# Reading a nanobody interface, mutation by mutation

The target, an excisionase family DNA binding protein from Pseudonocardiaceae: MSLEVLNNSIRDDRVEPEDEPCRTDLPRPIVLTVKEACQVLRISRWTLYDLIRARAIETITIGRSRRIPVSSVSKYIERRLAEDLQ

The starting nanobody: QVQLVESGGGLVQAEGSLRLSCLVSGDTSNVLSLGWYRQAPGKQREFVARIVLGIIISYADSVRGRFTISKDNSKKTLYLQMGSLQPEDTAVYYCRLYDGRSYWGQGTQVTVSS

The two are predicted to dock like this:
Amino acid sequence: MSLEVLNNSIRDDRVEPEDEPCRTDLPRPIVLTVKEACQVLRISRWTLYDLIRARAIETITIGRSRRIPVSSVSKYIERRLAEDLQ
Amino acid sequence: QVQLVESGGGLVQAEGSLRLSCLVSGDTSNVLSLGWYRQAPGKQREFVARIVLGIIISYADSVRGRFTISKDNSKKTLYLQMGSLQPEDTAVYYCRLYDGRSYWGQGTQVTVSS
Repeated sequence: MSLEVLNNSIRDDRVEPEDEPCRTDLPRPIVLTVKEACQVLRISRWTLYDLIRARAIETITIGRSRRIPVSSVSKYIERRLAEDLQ
Repeated sequence: QVQLVESGGGLVQAEGSLRLSCLVSGDTSNVLSLGWYRQAPGKQREFVARIVLGIIISYADSVRGRFTISKDNSKKTLYLQMGSLQPEDTAVYYCRLYDGRSYWGQGTQVTVSS
């Protein structure tokens, strides 16, 4: 996933309002929604939840919402980079 | 569909510096990681530095503090600034792009003489 795709997911103008007070100066998200993580990795929600259940990607809960830390996605990518060397 | 071309290698004396470049062409809409690897004669290819998701930078312990990875999106170029070079840094340096598949450049030779 490129940086541009991640940024586009953050700035989606659909009718779902963004939470403006917390985002005025942040250049990049530290955590992702389930939708954003699927877009970043180019996988289905089904596949993402399989990875979460397998503990391949760690998540956190903020309020009632599941969020995926960018660091968790990065660790998953790093593991795949190591496996792909073989 | 993706092509990577490294340049900037050469012969340099110990404690010297070099800047490697990797020009990326083709479809880069899905890049997950850009990075540098190196392979010394008779050794396995090893990780040097990478940028993941365009923001998370990692270095091998052997180069931390001496090498700096960066990129210029407008030029579609990945860089590796190598400082305080030592003979053990002698290797062929490869650029890698990962988008679910790995793409490798041809490599550029770096030779550090004492």

The site centers on a helical stretch of the target, where V73, I77 and L81 offer hydrophobic surface among the charged E78, R80 and D84. Target loops add R28, R42 and L85. The nanobody meets this site with all three CDRs and part of its framework. Residues are numbered sequentially along each chain, without an antibody numbering scheme.

All structures and binding effects here are computational predictions, with no experimental measurements behind them. Each variant is made from the best design so far, called the working design, and compared with it.

## I to V at position 56

If I to V at position 56 is introduced, the predicted verdict for binding is essentially no change. In CDR2, isoleucine only grazes the target's V70 and S74, while the shorter valine rests against S74. The lost carbon seems to contribute little, and the working design keeps isoleucine.

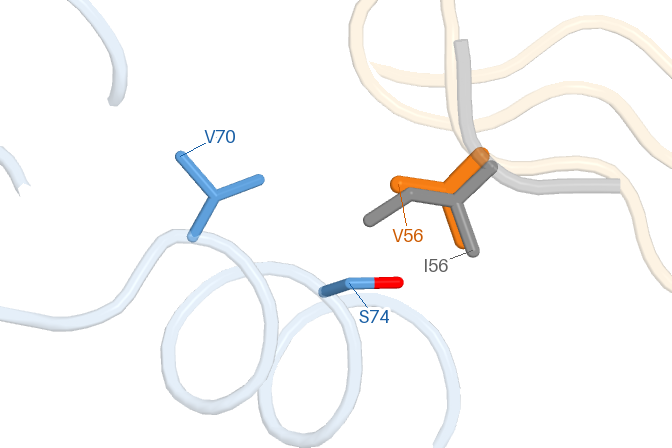
I to V at position 56 beside V70 and S74, with the old side chain gray, the new one orange and target residues blue. Only one of the repeated predictions is pictured each time, with dashes for its possible hydrogen bonds; a bond that most other predictions lack is treated as absent in the text.

## S to A at position 102

For S to A at position 102, predicted binding deteriorates sharply. This CDR3 serine hydrogen-bonds to the target's D84, and alanine lacks the hydroxyl to do so. That loss may matter, but the variant yields no reliable pose to inspect. Serine stays.

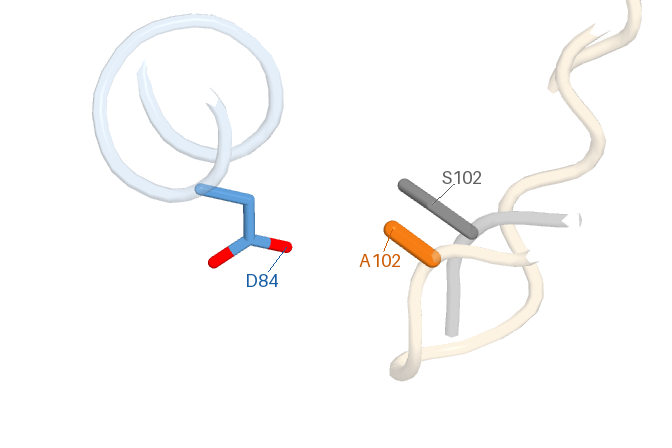
S to A at position 102, with the target's D84.

## S to D at position 29 and S to G at position 102

With S to D at position 29 and S to G at position 102, the modelled interaction loses much of its strength. The CDR1 serine at 29 only brushes the target's V5, while glycine at 102 again removes the hydroxyl that bonds to D84. The complex cannot be placed with confidence, and this variant alone cannot apportion the blame. Both mutations are dropped.

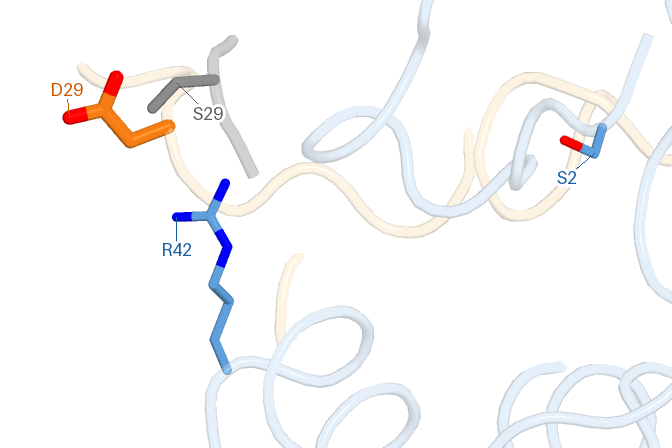
S to D at position 29, with the target's S2 and R42.

## S to D at position 29

Benchmarked against the working design, S to D at position 29 alone ranks about equally for predicted binding. Aspartate just reaches the target's R42, without a salt bridge. Elsewhere, the binder's L32 picks up V40 and its Y98 loses R80. The mutation is not kept, but its neutrality points to glycine as the previous variant's problem.

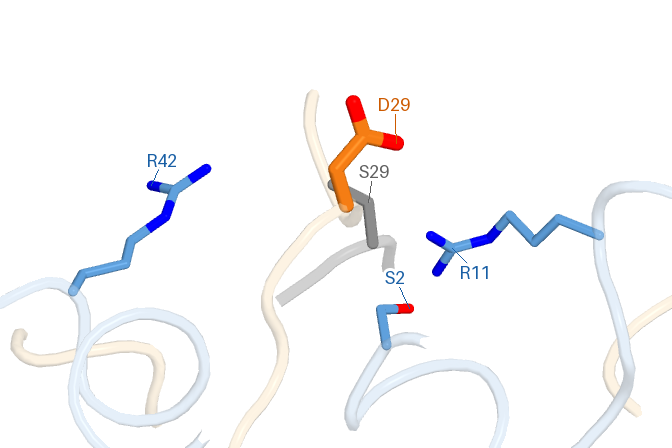
S to D at position 29, with the target's S2, R11 and R42.

## S to G at position 58

Introducing S to G at position 58 is expected to leave binding intact. The CDR2 serine hydrogen-bonds to the target's E78, whereas glycine makes no lasting contact. A hydrogen bond can be worth little when water is able to replace it, which may apply here. The working design is unchanged.

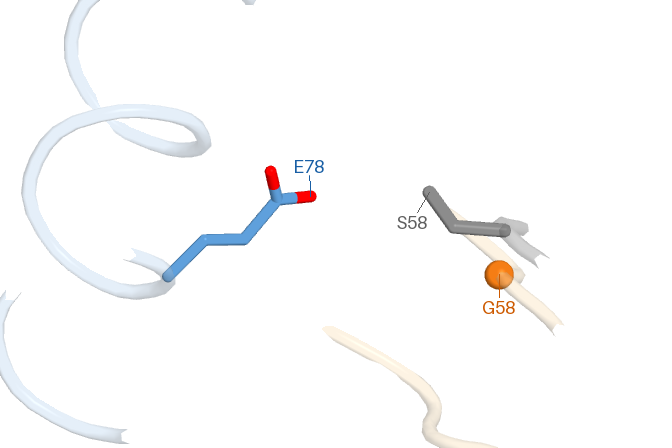
S to G at position 58, with the target's E78.

## L to M at position 32

If L to M at position 32 is introduced, the computed verdict is again little change. Leucine in CDR1 lies against the target's I77, and the longer, more flexible methionine also reaches L41. Either hydrophobic side chain appears to serve, so leucine remains.

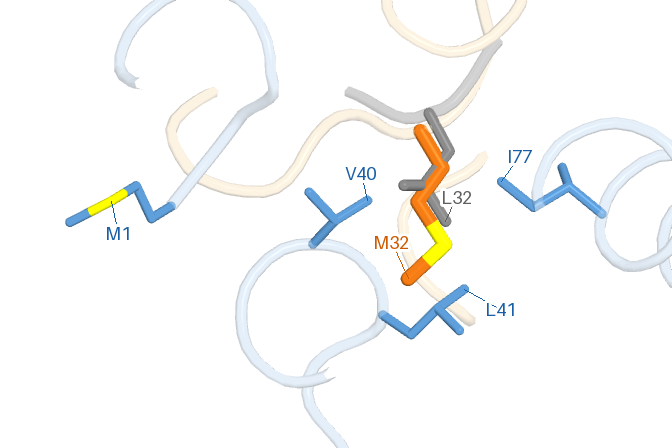
L to M at position 32, with the target's M1, V40, L41 and I77.

## V to I at position 52

For V to I at position 52, predicted binding improves. Valine in CDR2 sits on the target's S74 and I77, and isoleucine extends that contact to E78. The binder's L53 gains V40, although R50 loses E78 and Y98 loses I77. The extra carbon plausibly fills space along the helix while preserving valine's branched shape. This becomes the working design.

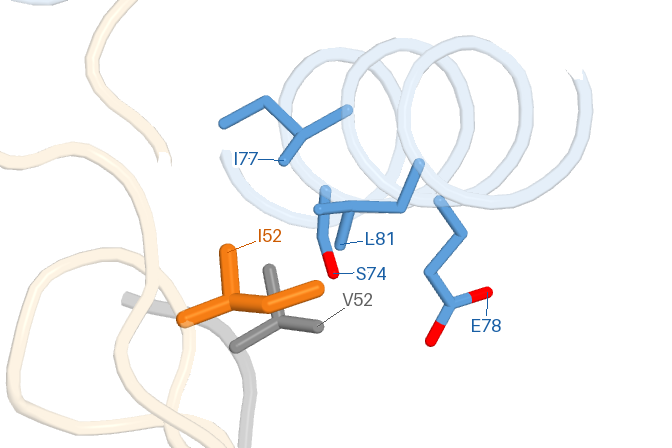
V to I at position 52, with the target's S74, I77, E78 and L81.

## S to G at position 102

The interaction made by the variant with S to G at position 102 loses considerable predicted strength. Serine's hydrogen bond to the target's D84 gives way to a glancing contact. Glycine fares as badly as alanine did, suggesting that serine supplies something both lack, perhaps its hydroxyl. Serine is retained.

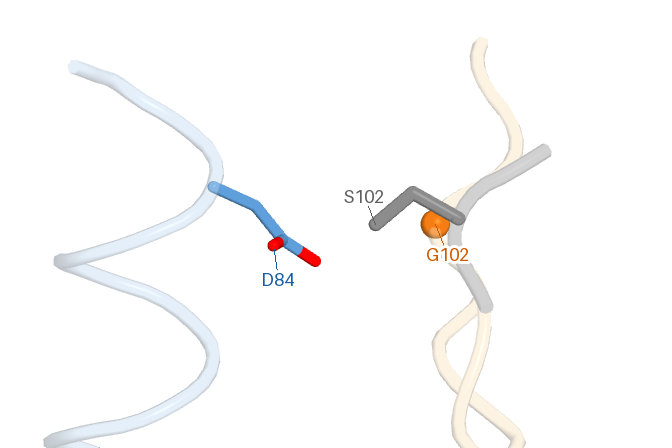
S to G at position 102, with the target's D84.

## I to T at position 52 and I to V at position 56

Benchmarked against the working design, I to T at position 52 with I to V at position 56 ranks lower for predicted binding. Threonine keeps the target's S74 and I77 but loses E78, while position 56 moves from V70 to S74. The binder's L53 also loses V40. Restored contacts, from R50 and S58 to E78 and from Y98 to I77, do not compensate.

Valine at 56 was neutral earlier, so the smaller, more polar threonine is the likelier cause, though it is not tested alone. Neither mutation is kept.

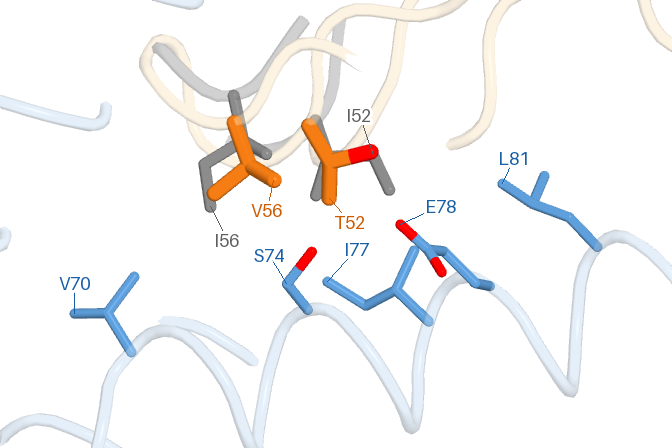
I to T at position 52 and I to V at position 56, with the target's V70, S74, I77, E78 and L81.

## S to T at position 33

Introducing S to T at position 33 is predicted to lower binding greatly. This CDR1 serine sits against the target's L81, and with threonine no dependable pose emerges. Threonine keeps the hydroxyl but adds a methyl group, so crowding is a reasonable guess. The mutation is set aside.

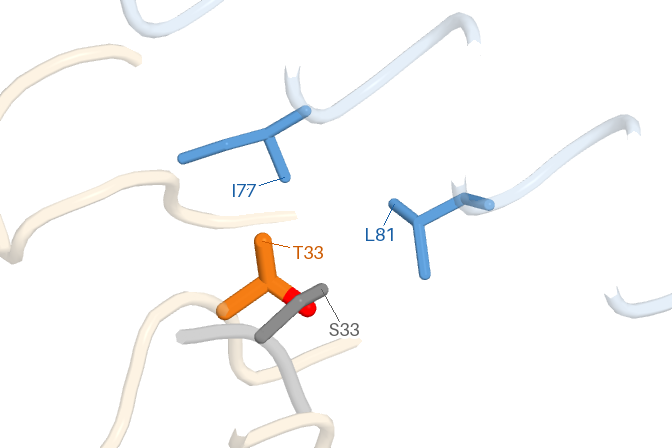
S to T at position 33, with the target's I77 and L81.

## R to D at position 96

If R to D at position 96 is introduced, the predicted verdict is severe impairment. The CDR3 arginine lies against the target's L81, hydrogen-bonds to its backbone and forms a salt bridge with D84. Aspartate is much shorter and would bring negative charge toward D84, which may explain why no convincing pose remains. Arginine stays.

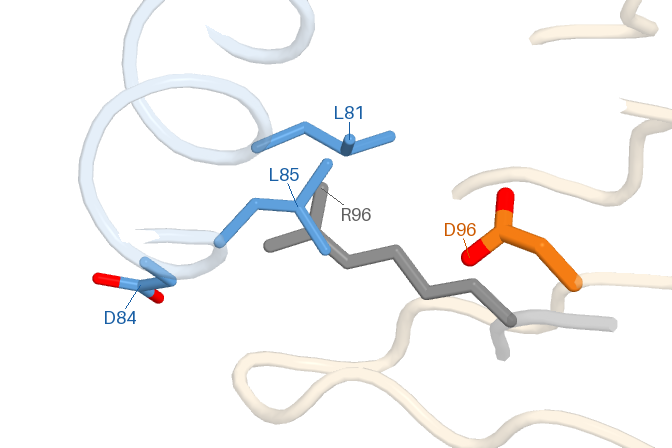
R to D at position 96, with the target's L81, D84 and L85.

## N to H at position 30 and S to A at position 33

For N to H at position 30 with S to A at position 33, predicted binding improves. Histidine keeps asparagine's contact with the target's R42, though without the hydrogen bond in this model, and alanine still touches L81. The binder's L32 gains V40 and Y98 regains I77, while L53 loses V40 and R96 loses its salt bridge to D84.

A small nonpolar side chain may suit L81, and a flat ring may suit R42, but their contributions cannot be separated. Both mutations enter the working design.

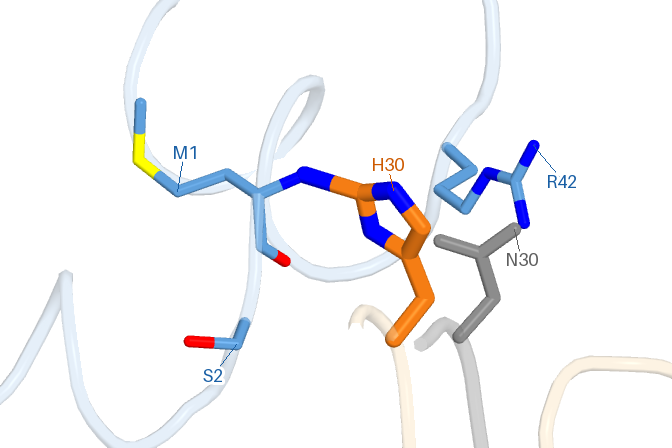
N to H at position 30, with the target's M1, S2 and R42.

## Y to Q at position 98

With Y to Q at position 98, the modelled interaction becomes far weaker. The CDR3 tyrosine spans the target's I77, R80 and L81, and the glutamine variant has no trustworthy pose. A narrow polar side chain probably cannot replace the ring's broad surface. Tyrosine is kept.

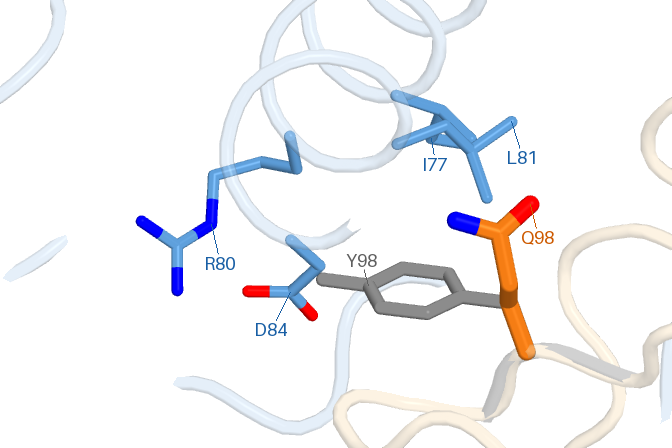
Y to Q at position 98, laid onto the earlier design's pose, with the target's I77, R80, L81 and D84.

## H to W at position 30

Benchmarked against the working design, H to W at position 30 ranks about level for predicted binding. Tryptophan keeps histidine's contact with the target's R42, adds L41 and hydrogen-bonds to the backbone of V40. The pose shifts, and the binder's R96 recovers its salt bridge to D84. The contacts do not explain why these additions bring no gain. Histidine remains.

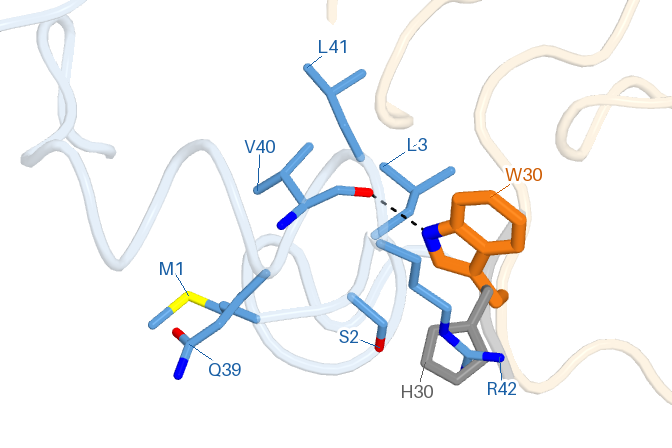
H to W at position 30, with target residues including V40, L41 and R42.

## I to D at position 55

Introducing I to D at position 55 is predicted to raise binding. Isoleucine in CDR2 merely leans on the target's R28, whereas aspartate forms a salt bridge with it. Complementary charge is the likely benefit, although the pose also shifts. This becomes the working design.

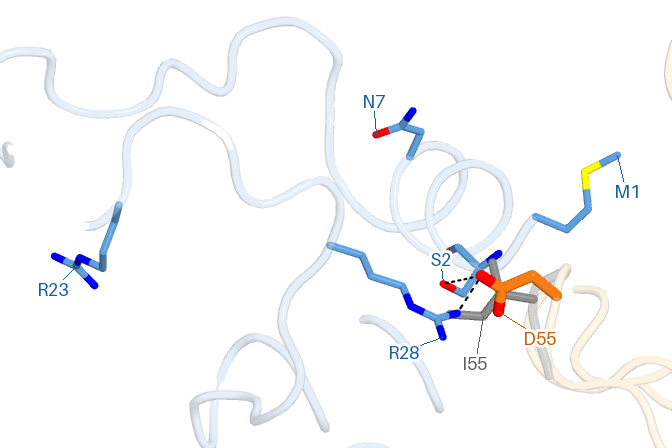
I to D at position 55, with R28 and other target residues including N7 and R23.

## S to R at position 102

If S to R at position 102 is introduced, the computed verdict is impairment. Serine by now only grazes the target's D84, while arginine lies against it and forms a salt bridge. The binder's R96 also gains contact with D84, but A33 loses L81. The bulkier side chain may disturb the central packing.

Serine stays, having outperformed all three replacements. Given its faint contact here, it may matter for local shape as well as hydrogen bonding.

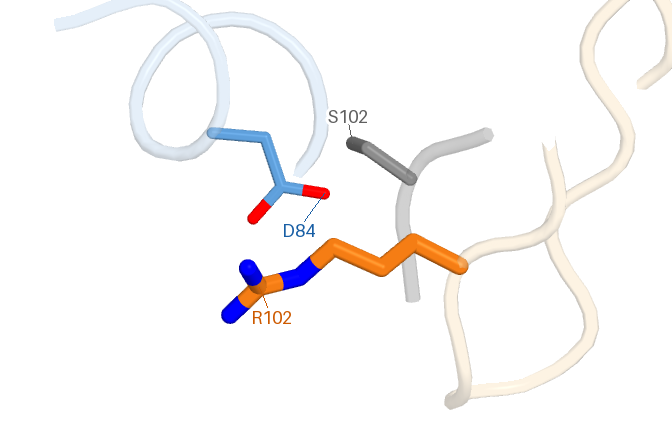
S to R at position 102, with the target's D84.

## The final design

The best design overall: QVQLVESGGGLVQAEGSLRLSCLVSGDTSHVLALGWYRQAPGKQREFVARIILGDIISYADSVRGRFTISKDNSKKTLYLQMGSLQPEDTAVYYCRLYDGRSYWGQGTQVTVSS

It carries N to H at position 30, S to A at position 33, V to I at position 52 and I to D at position 55. Its predicted binding is far better than the starting nanobody's, and the interface is modelled with confidence. In this model, H30 also hydrogen-bonds to the target's R42.

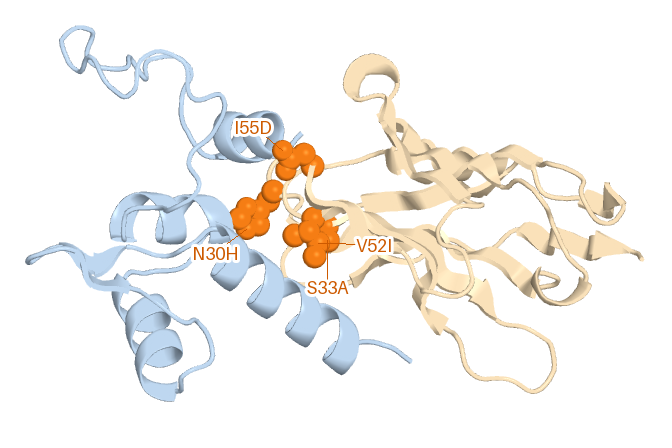
The final complex, with the target pale blue, the binder pale orange and side chains that differ from the start as orange spheres.

## What this target wants from a binder

The predictions favor close hydrophobic cover of the target's I77 and L81. On the binder, that means isoleucine at 52, tyrosine at 98, leucine or methionine at 32, and a very small residue at 33. The binder's L53 and R50 add to this patch, and its framework residues Y37, R45 and W104 surround the target's L85, though none of these five was varied.

Around that core, the predictions favor arginine at 96 to meet the L81 backbone, serine at 102 near D84, aspartate at 55 opposite R28, and histidine or tryptophan at 30 against R42. Positions 29, 56 and 58 tolerate the substitutions tried.

They disfavor threonine at 33 and probably at 52, aspartate at 96, glutamine at 98, and alanine, glycine or arginine at 102. Added contacts alone are a poor guide, since even a new salt bridge can accompany weaker predicted binding.